The target is alkylmercury lyase from Pseudonocardia, possibly a single domain of it, and the binder is a 93-residue minibinder. Every structure and outcome here is a model's prediction, untested by experiment.

Target sequence: MRVELLVVPNCPHENVASQRLRQALDDAGHATTPVEVRTMTAEAVAGTPEFAGSPTILLDGVDPFAEHATGPGAFSCRVYRCEAGLSGAPSTEQLRQVLRR

Starting design: FKEGYFELLDEMKEFVNEEYNKAEAEGNKKKNKLLIDLYQRVANVEWEIKQEEDKEKIRKLIRELIEAIKESGYKEPALEFKRKFKKIIRENQ

Folding the sequences together gives this model.
Amino acid sequence: MRVELLVVPNCPHENVASQRLRQALDDAGHATTPVEVRTMTAEAVAGTPEFAGSPTILLDGVDPFAEHATGPGAFSCRVYRCEAGLSGAPSTEQLRQVLRR
Amino acid sequence: FKEGYFELLDEMKEFVNEEYNKAEAEGNKKKNKLLIDLYQRVANVEWEIKQEEDKEKIRKLIRELIEAIKESGYKEPALEFKRKFKKIIRENQ
């Protein structure tokens, strides 16, 4: 499984997203799966229709939260709707669910 | 010099999140849409400030965000954020 974290430069939510994603991968039995962090340029975003705002998470090239996208996902921050409220990254539980063993 | 501004933005996110959770409990979809947009605006200002070194541009971004909170119907919270903002300006001189 290929796991990518796509972010804009200086994304304020990169660290939180990375930490939650690592925790969920470990919990799901994917402890050896690396998270590939990719810092996007505006040009790269324009050529990457899967990018729905920063951060975007791809599992084998697919955004498991694509239906949650709340607007144009261009070169900007993304908002996630979590059980506890709004966040700049998916919750650890949401990530566990999309990673199902 | 930016720490005070980042703390203020975190408080704005907490405020917006509290109002979002209230609107969810009420089933108020129109208010939820507004609060999602407002949260995204706070996050984008945070992102811009991380990349900005011009103090006046940073202050302008924060002022516009406080005005957006006020125009969204949150006059008293906007006044409180404005007081904290003015304090941060004084402390950064």

The binder rests two helices against a site made largely of loops and strands. From helix 1, K13 hydrogen-bonds to target H13, while N17, Y20 and N21 meet target residues A84 to L86. On helix 2, I36 and Y39 cover the area around target V79 and L86, Q40 and N44 hydrogen-bond to the backbone of target C77, and W47 lies between the target's V8–P12 and F75–C77 loops. Each step edits the current lead, initially this design.

Problem 1. What is the predicted effect of K13E on binding?

Solution. Neutral. Glutamate gives up lysine's hydrogen bond to target H13 and finds no lasting partner, while binder Y39 gains a bond to the target's G88 backbone. The lysine's bond seems dispensable, but the edit is not kept.

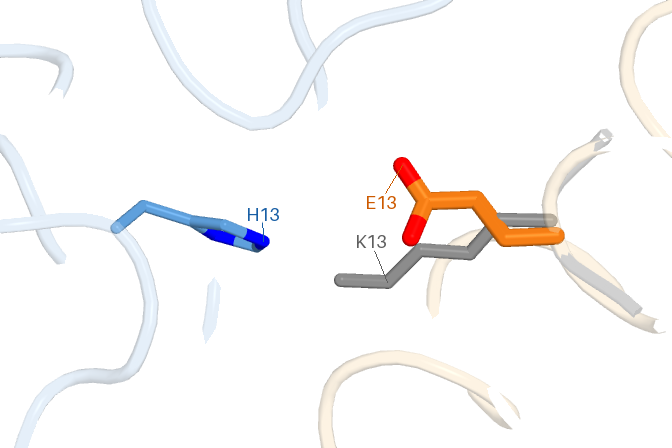
K13E near target H13, with the old side chain gray, the new one orange and target residues blue. Each close-up shows one of several predicted models, with close polar atoms joined by dashes; the discussion ignores those that don't recur across predictions.

Problem 2. Predict which way Y20F with N21W shifts affinity.

Solution. Downward; affinity likely drops. On helix 1, F20 keeps target L86 but trades G85 for R81, which binder I36 stops touching. W21 retains the bond to the target's A84 backbone and spreads over E83 to G85. Burying this loop's polar groups under a large ring may be costly, though either edit could be responsible.

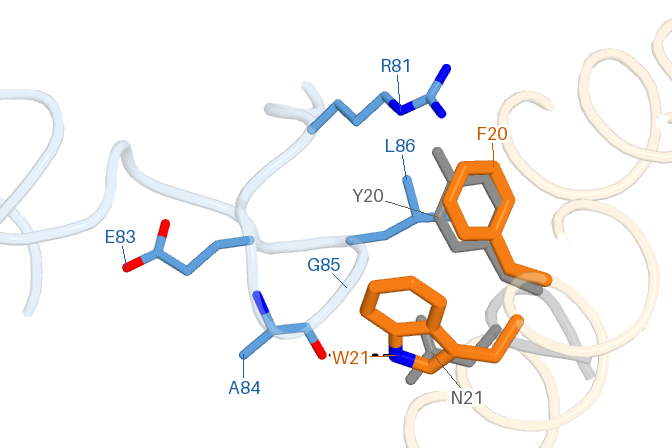
Y20F and N21W with target R81 and E83 to L86.

Problem 3. Is the variant with I36E and K50R predicted to bind more strongly or weakly than the current lead?

Solution. More strongly. E36 leaves target T70, stays against R81 and L86, and adds a salt bridge to the positively charged R81. Further along helix 2, R50 keeps lysine's contact with target P12, reaches N10 and hydrogen-bonds to the C11 backbone. Either could explain the gain, and both are carried forward.

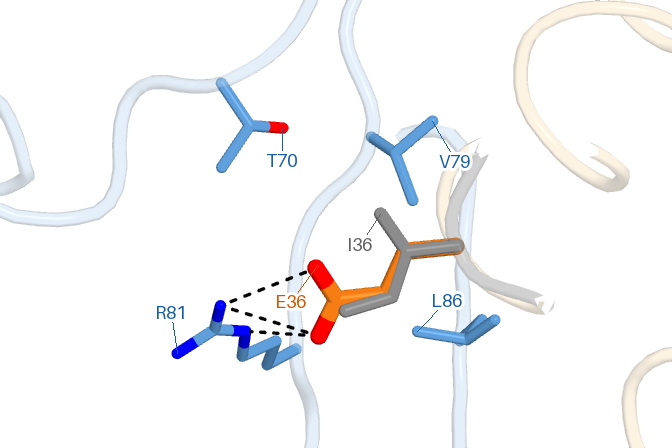
I36E among target T70, V79, R81 and L86.

Problem 4. Would a variant with A43K and R50A be expected to lose grip on the target?

Solution. Yes, its predicted grip loosens greatly. A50 loses all of arginine's hold on target N10 to P12. K43 extends beyond target C77 to G88 and hydrogen-bonds to H13, but binder K13 loses its own bond there, and N44 and W47 lose some contact with target C77 and S76. Crowding at 43 and lost reach at 50 are both plausible causes.

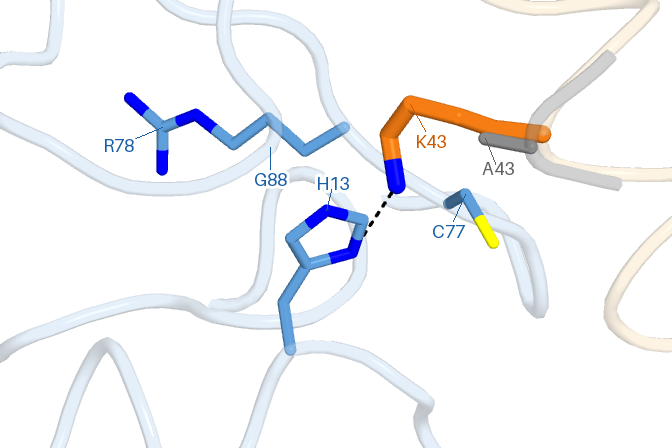
A43K beside target H13, C77, R78 and G88.

Problem 5. Comment on whether V16K with E46Q favours binding in the model.

Solution. The pair strongly disfavours it. V16 only grazes target L86, and lysine makes no stable contact. E46 rests against target P12, whereas glutamine just brushes P12 and H13. Such small changes hardly explain the drop. Both edits make the binder more positive, which may suit this arginine-bearing site poorly.

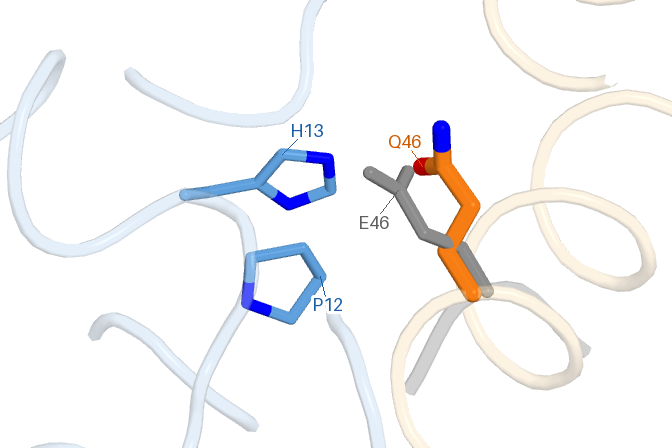
E46Q near target P12 and H13.

Problem 6. Rank K13H with Q51I against the current lead: which is predicted to bind more strongly?

Solution. The current lead. The binder's new histidine only skims target H13, without lysine's hydrogen bond. I51 touches target N10 as glutamine did. Since step 1 tolerates losing that bond, a nonpolar group beside polar N10 is a suspect, but it is not tested alone.

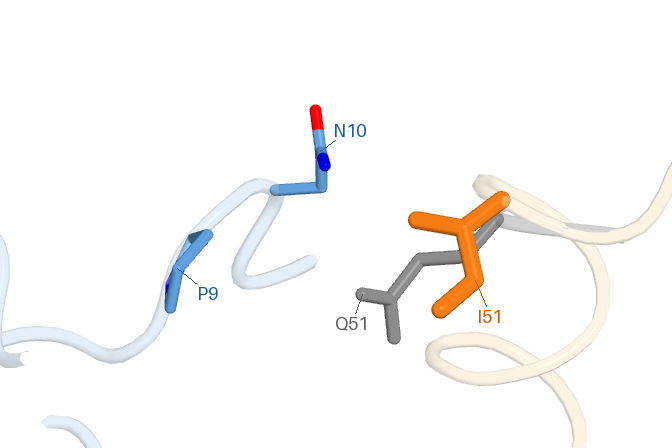
Q51I beside target P9 and N10.

Problem 7. What effect is K13Y predicted to have on binding?

Solution. Neutral. Tyrosine makes only glancing contact with target H13, and binder R50 lets go of target N10 and the C11 backbone. Neither hydrogen bond, from K13 or R50, appears essential here. The current lead stays.

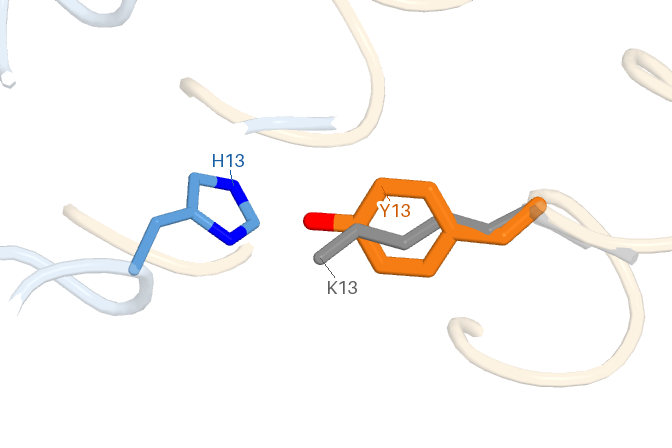
K13Y next to target H13.

Problem 8. Predict the direction in which N21L with E46Y moves affinity.

Solution. Affinity likely falls. Leucine lies against target A84 and G85 but cannot make asparagine's bond to the A84 backbone. Y46 touches target P12 as glutamate did, without the negative charge. Binder Y20 also slips off target G85, and R50 swaps side-on contact with N10 for a backbone bond. The lost bond at 21 or the lost charge at 46 may be the cost.

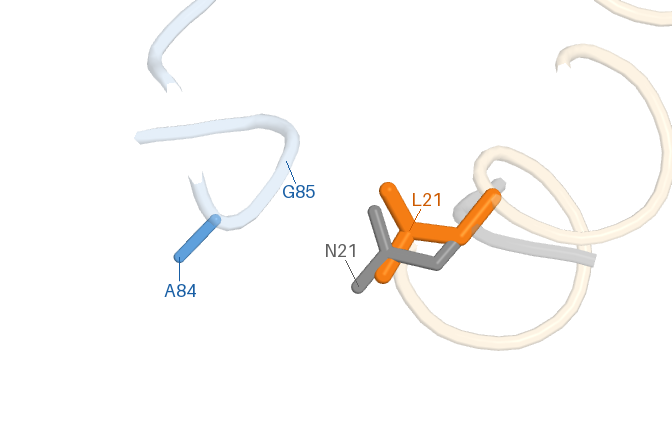
N21L against target A84 and G85.

Problem 9. Does the model make N17S a stronger or weaker binder than the current lead?

Solution. Stronger. Serine preserves the hydrogen bond to the target's L86 backbone and nestles against L86 instead of G85. Binder Y39 gains a bond to the target's G88 backbone, while Y20 leaves G85. A shorter polar side chain may let helix 1 settle more comfortably against this strand. The edit is kept.

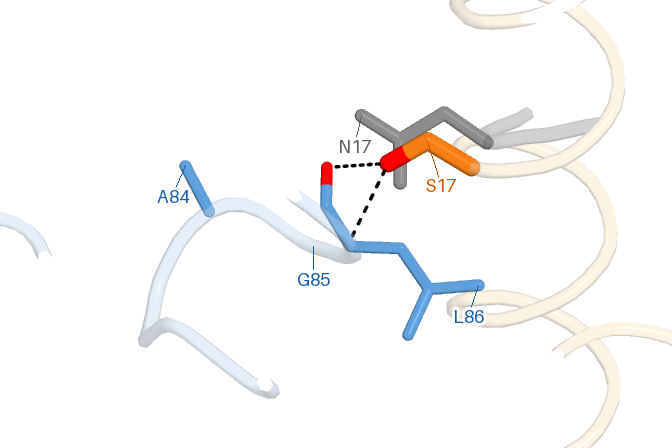
N17S alongside target A84, G85 and L86.

Problem 10. If Y20W and A43S were made together, would the predicted grip loosen?

Solution. No, it would tighten. Y20 now touches only target L86, whereas tryptophan's broader ring spans R81, G85 and L86. S43 sits against target C77, as alanine did. The wider cover at 20 is the more visible explanation, though the edits are not separated. Both join the current lead.

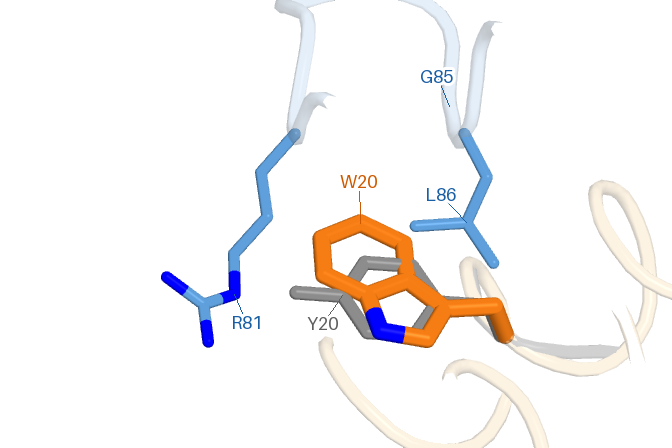
Y20W with target R81, G85 and L86.

Problem 11. Comment on whether K30E with Y39F is expected to favour or disfavour binding.

Solution. It does neither. Position 30 on helix 2 has no persistent target contact with either charge. F39 loses the hydroxyl that bonds to the target's G88 backbone, but its ring still covers V79, L86 and S87, apparently well enough. Neither edit is kept.

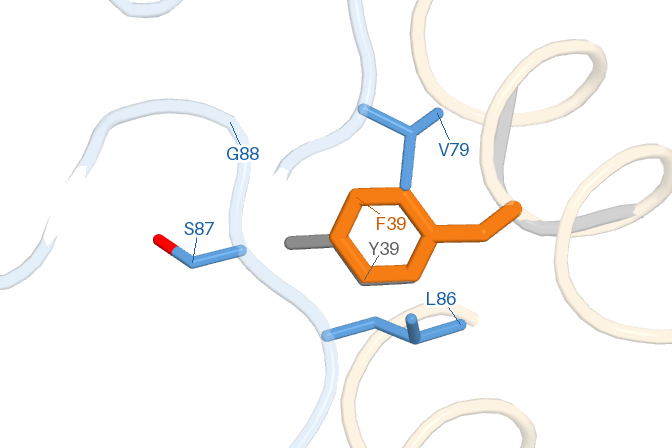
Y39F among target V79, L86, S87 and G88.

Problem 12. Rank F1G against the current lead for predicted binding.

Solution. The variant appears stronger and becomes the current lead. Neither phenylalanine nor glycine at the binder's N-terminus stays in touch with the target, so the contacts do not explain the gain.

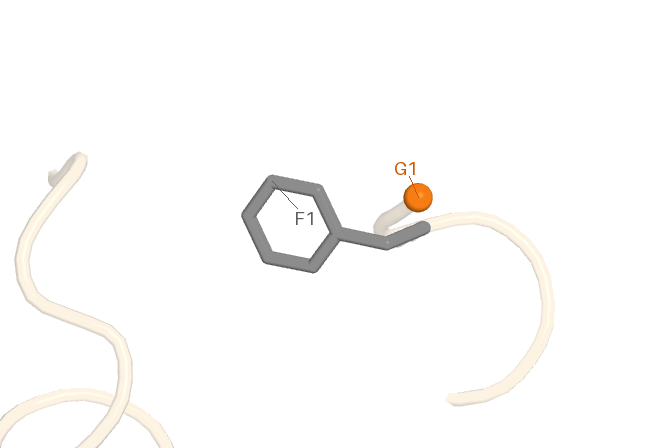
F1G, with no target residue close enough to be drawn.

Problem 13. How do K13Y and Y39F together affect modelled binding?

Solution. Neutrally. Y13 leans on target H13 without hydrogen-bonding, and binder S43 bonds to that histidine instead. F39 keeps its ring contacts without the bond to target G88, and binder S17 eases away from the target's L86 side chain. These exchanges bring no net benefit and are not kept.

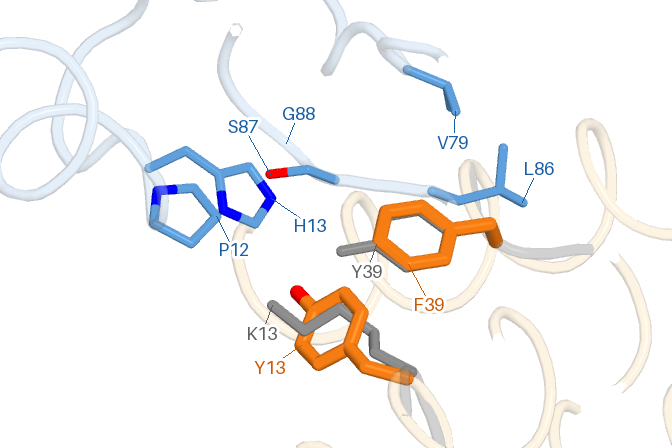
Y39F and K13Y with target P12, H13, V79 and L86 to G88.

Problem 14. Predict how E36A with Y39H shifts affinity.

Solution. Downward, in the model. A36 still touches target L86 but loses R81 and the salt bridge. H39 retains target V79, L86 and S87 but not the G88 bond. New bonds from binder S43 to target H13 and from R50 to the N10 backbone do not compensate. A shorter side chain and a more polar ring probably cover this hydrophobic patch less well.

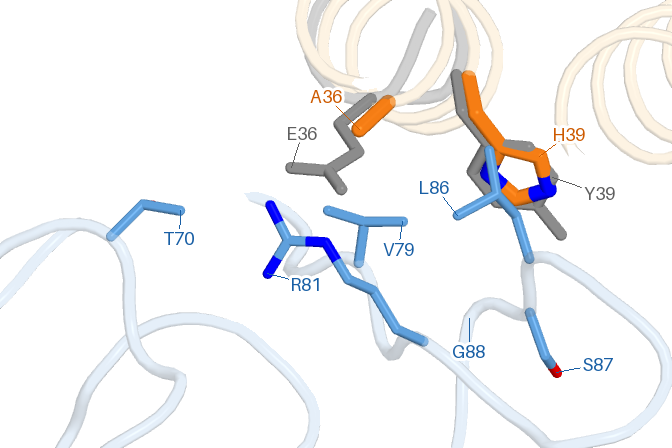
Y39H and E36A with target V79, R81 and L86 to G88.

Problem 15. Is K13R a stronger or weaker predicted binder than the current lead?

Solution. Neither; it is about on par. Arginine rests against target H13 without lysine's hydrogen bond, while binder S43 touches and bonds to that histidine. Position 13 again looks permissive, and lysine stays.

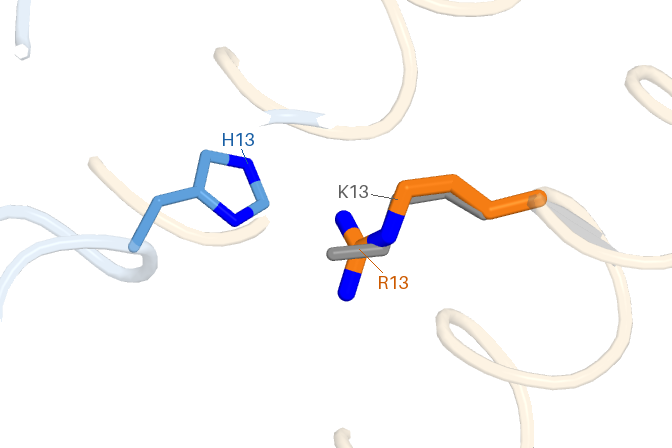
K13R beside target H13.

Problem 16. Would E36V be expected to lose grip on the target?

Solution. No, its predicted grip stays about the same. Valine abandons target R81 and the salt bridge, but keeps L86 and adds V79. Hydrophobic contact can apparently stand in for charge pairing, which cautions against crediting step 3 to the salt bridge alone. E36 stays.

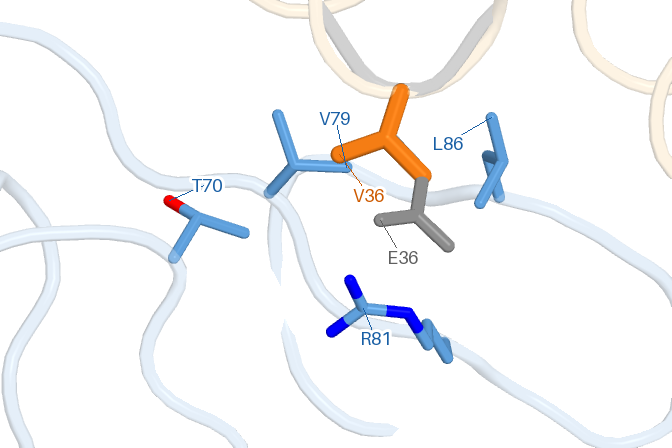
E36V among target T70, V79, R81 and L86.

Problem 17. Comment on whether Y39F alone favours modelled binding.

Solution. It neither favours nor disfavours it. The ring stays against target V79, L86 and S87, and only the bond to the G88 backbone disappears. This isolates what steps 11 and 13 suggest: the hydroxyl adds little. Y39 is retained.

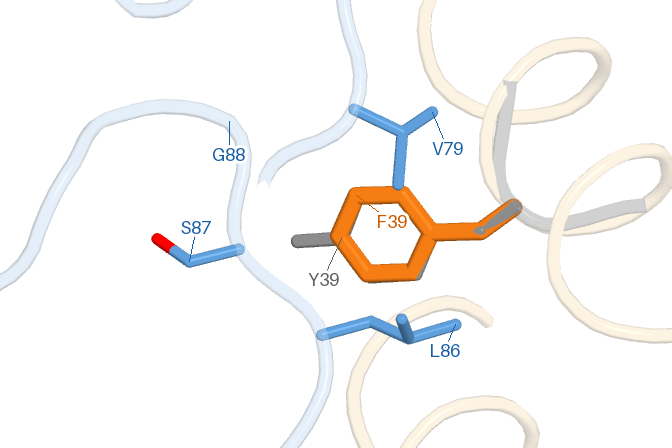
Y39F with target V79, L86, S87 and G88.

Problem 18. Rank W47M with R50K against the current lead: which is predicted to bind more strongly?

Solution. Neither; they look equivalent. Methionine keeps target V8, N10 and C77, but loses P12, F75, S76 and tryptophan's bond to the P9 backbone. K50 holds target N10 and P12 without the C11 bond. The contacts do not explain why so much loss is tolerated, though flexible methionine may fill enough of the space. The current lead stands.

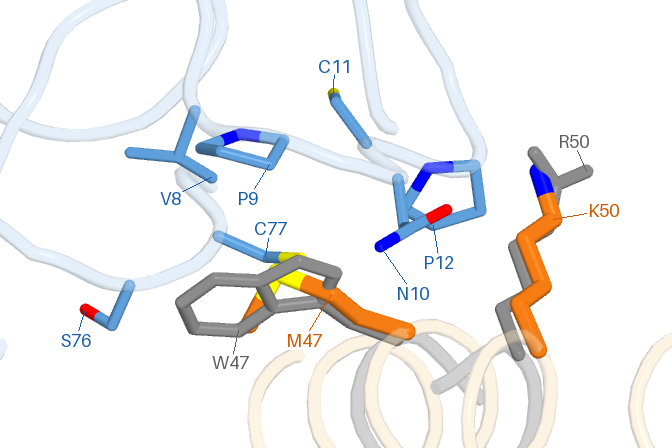
W47M and R50K with target V8 to P12, S76 and C77.

The best design overall comes from step 12 and carries F1G, N17S, Y20W, I36E, A43S and K50R. It is predicted to bind far better than the start, with a confidently modelled interface.

Final design: GKEGYFELLDEMKEFVSEEWNKAEAEGNKKKNKLLEDLYQRVSNVEWEIRQEEDKEKIRKLIRELIEAIKESGYKEPALEFKRKFKKIIRENQ

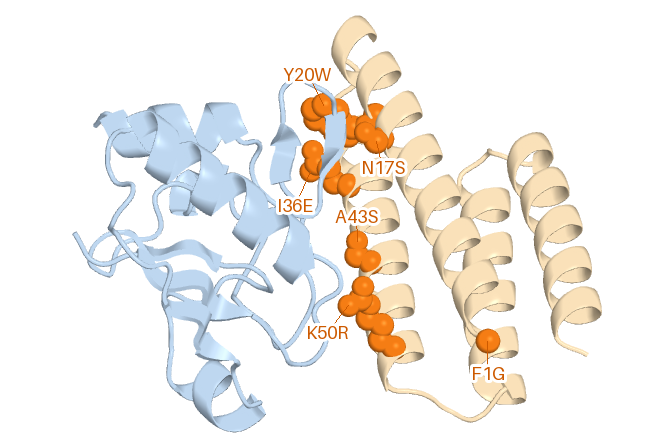
The final complex, with the target pale blue, the binder pale orange and side chains that differ from the start as orange spheres.

What does this target want from a binder? Around target V79, R81 and L86, the predictions favour a small hydrogen-bonding side chain at binder position 17, a broad ring at 20, glutamate or valine at 36, and tyrosine or phenylalanine at 39. Near target C77, the favoured design keeps position 43 small, with backbone bonds from Q40 and N44, which are never varied. At the target's V8–P12 loop, the predictions accept tryptophan at 47 with arginine at 50, or methionine with lysine. Position 13 tolerates varied chemistry, and glycine is favoured at position 1 for reasons the interface does not show.

The predicted losses all come from paired edits, so individual blame is uncertain. They argue against large hydrophobic groups at 21, lysine at 43 with alanine at 50, and alanine at 36 with histidine at 39. They also favour keeping V16, polar Q51 and the acidic E46.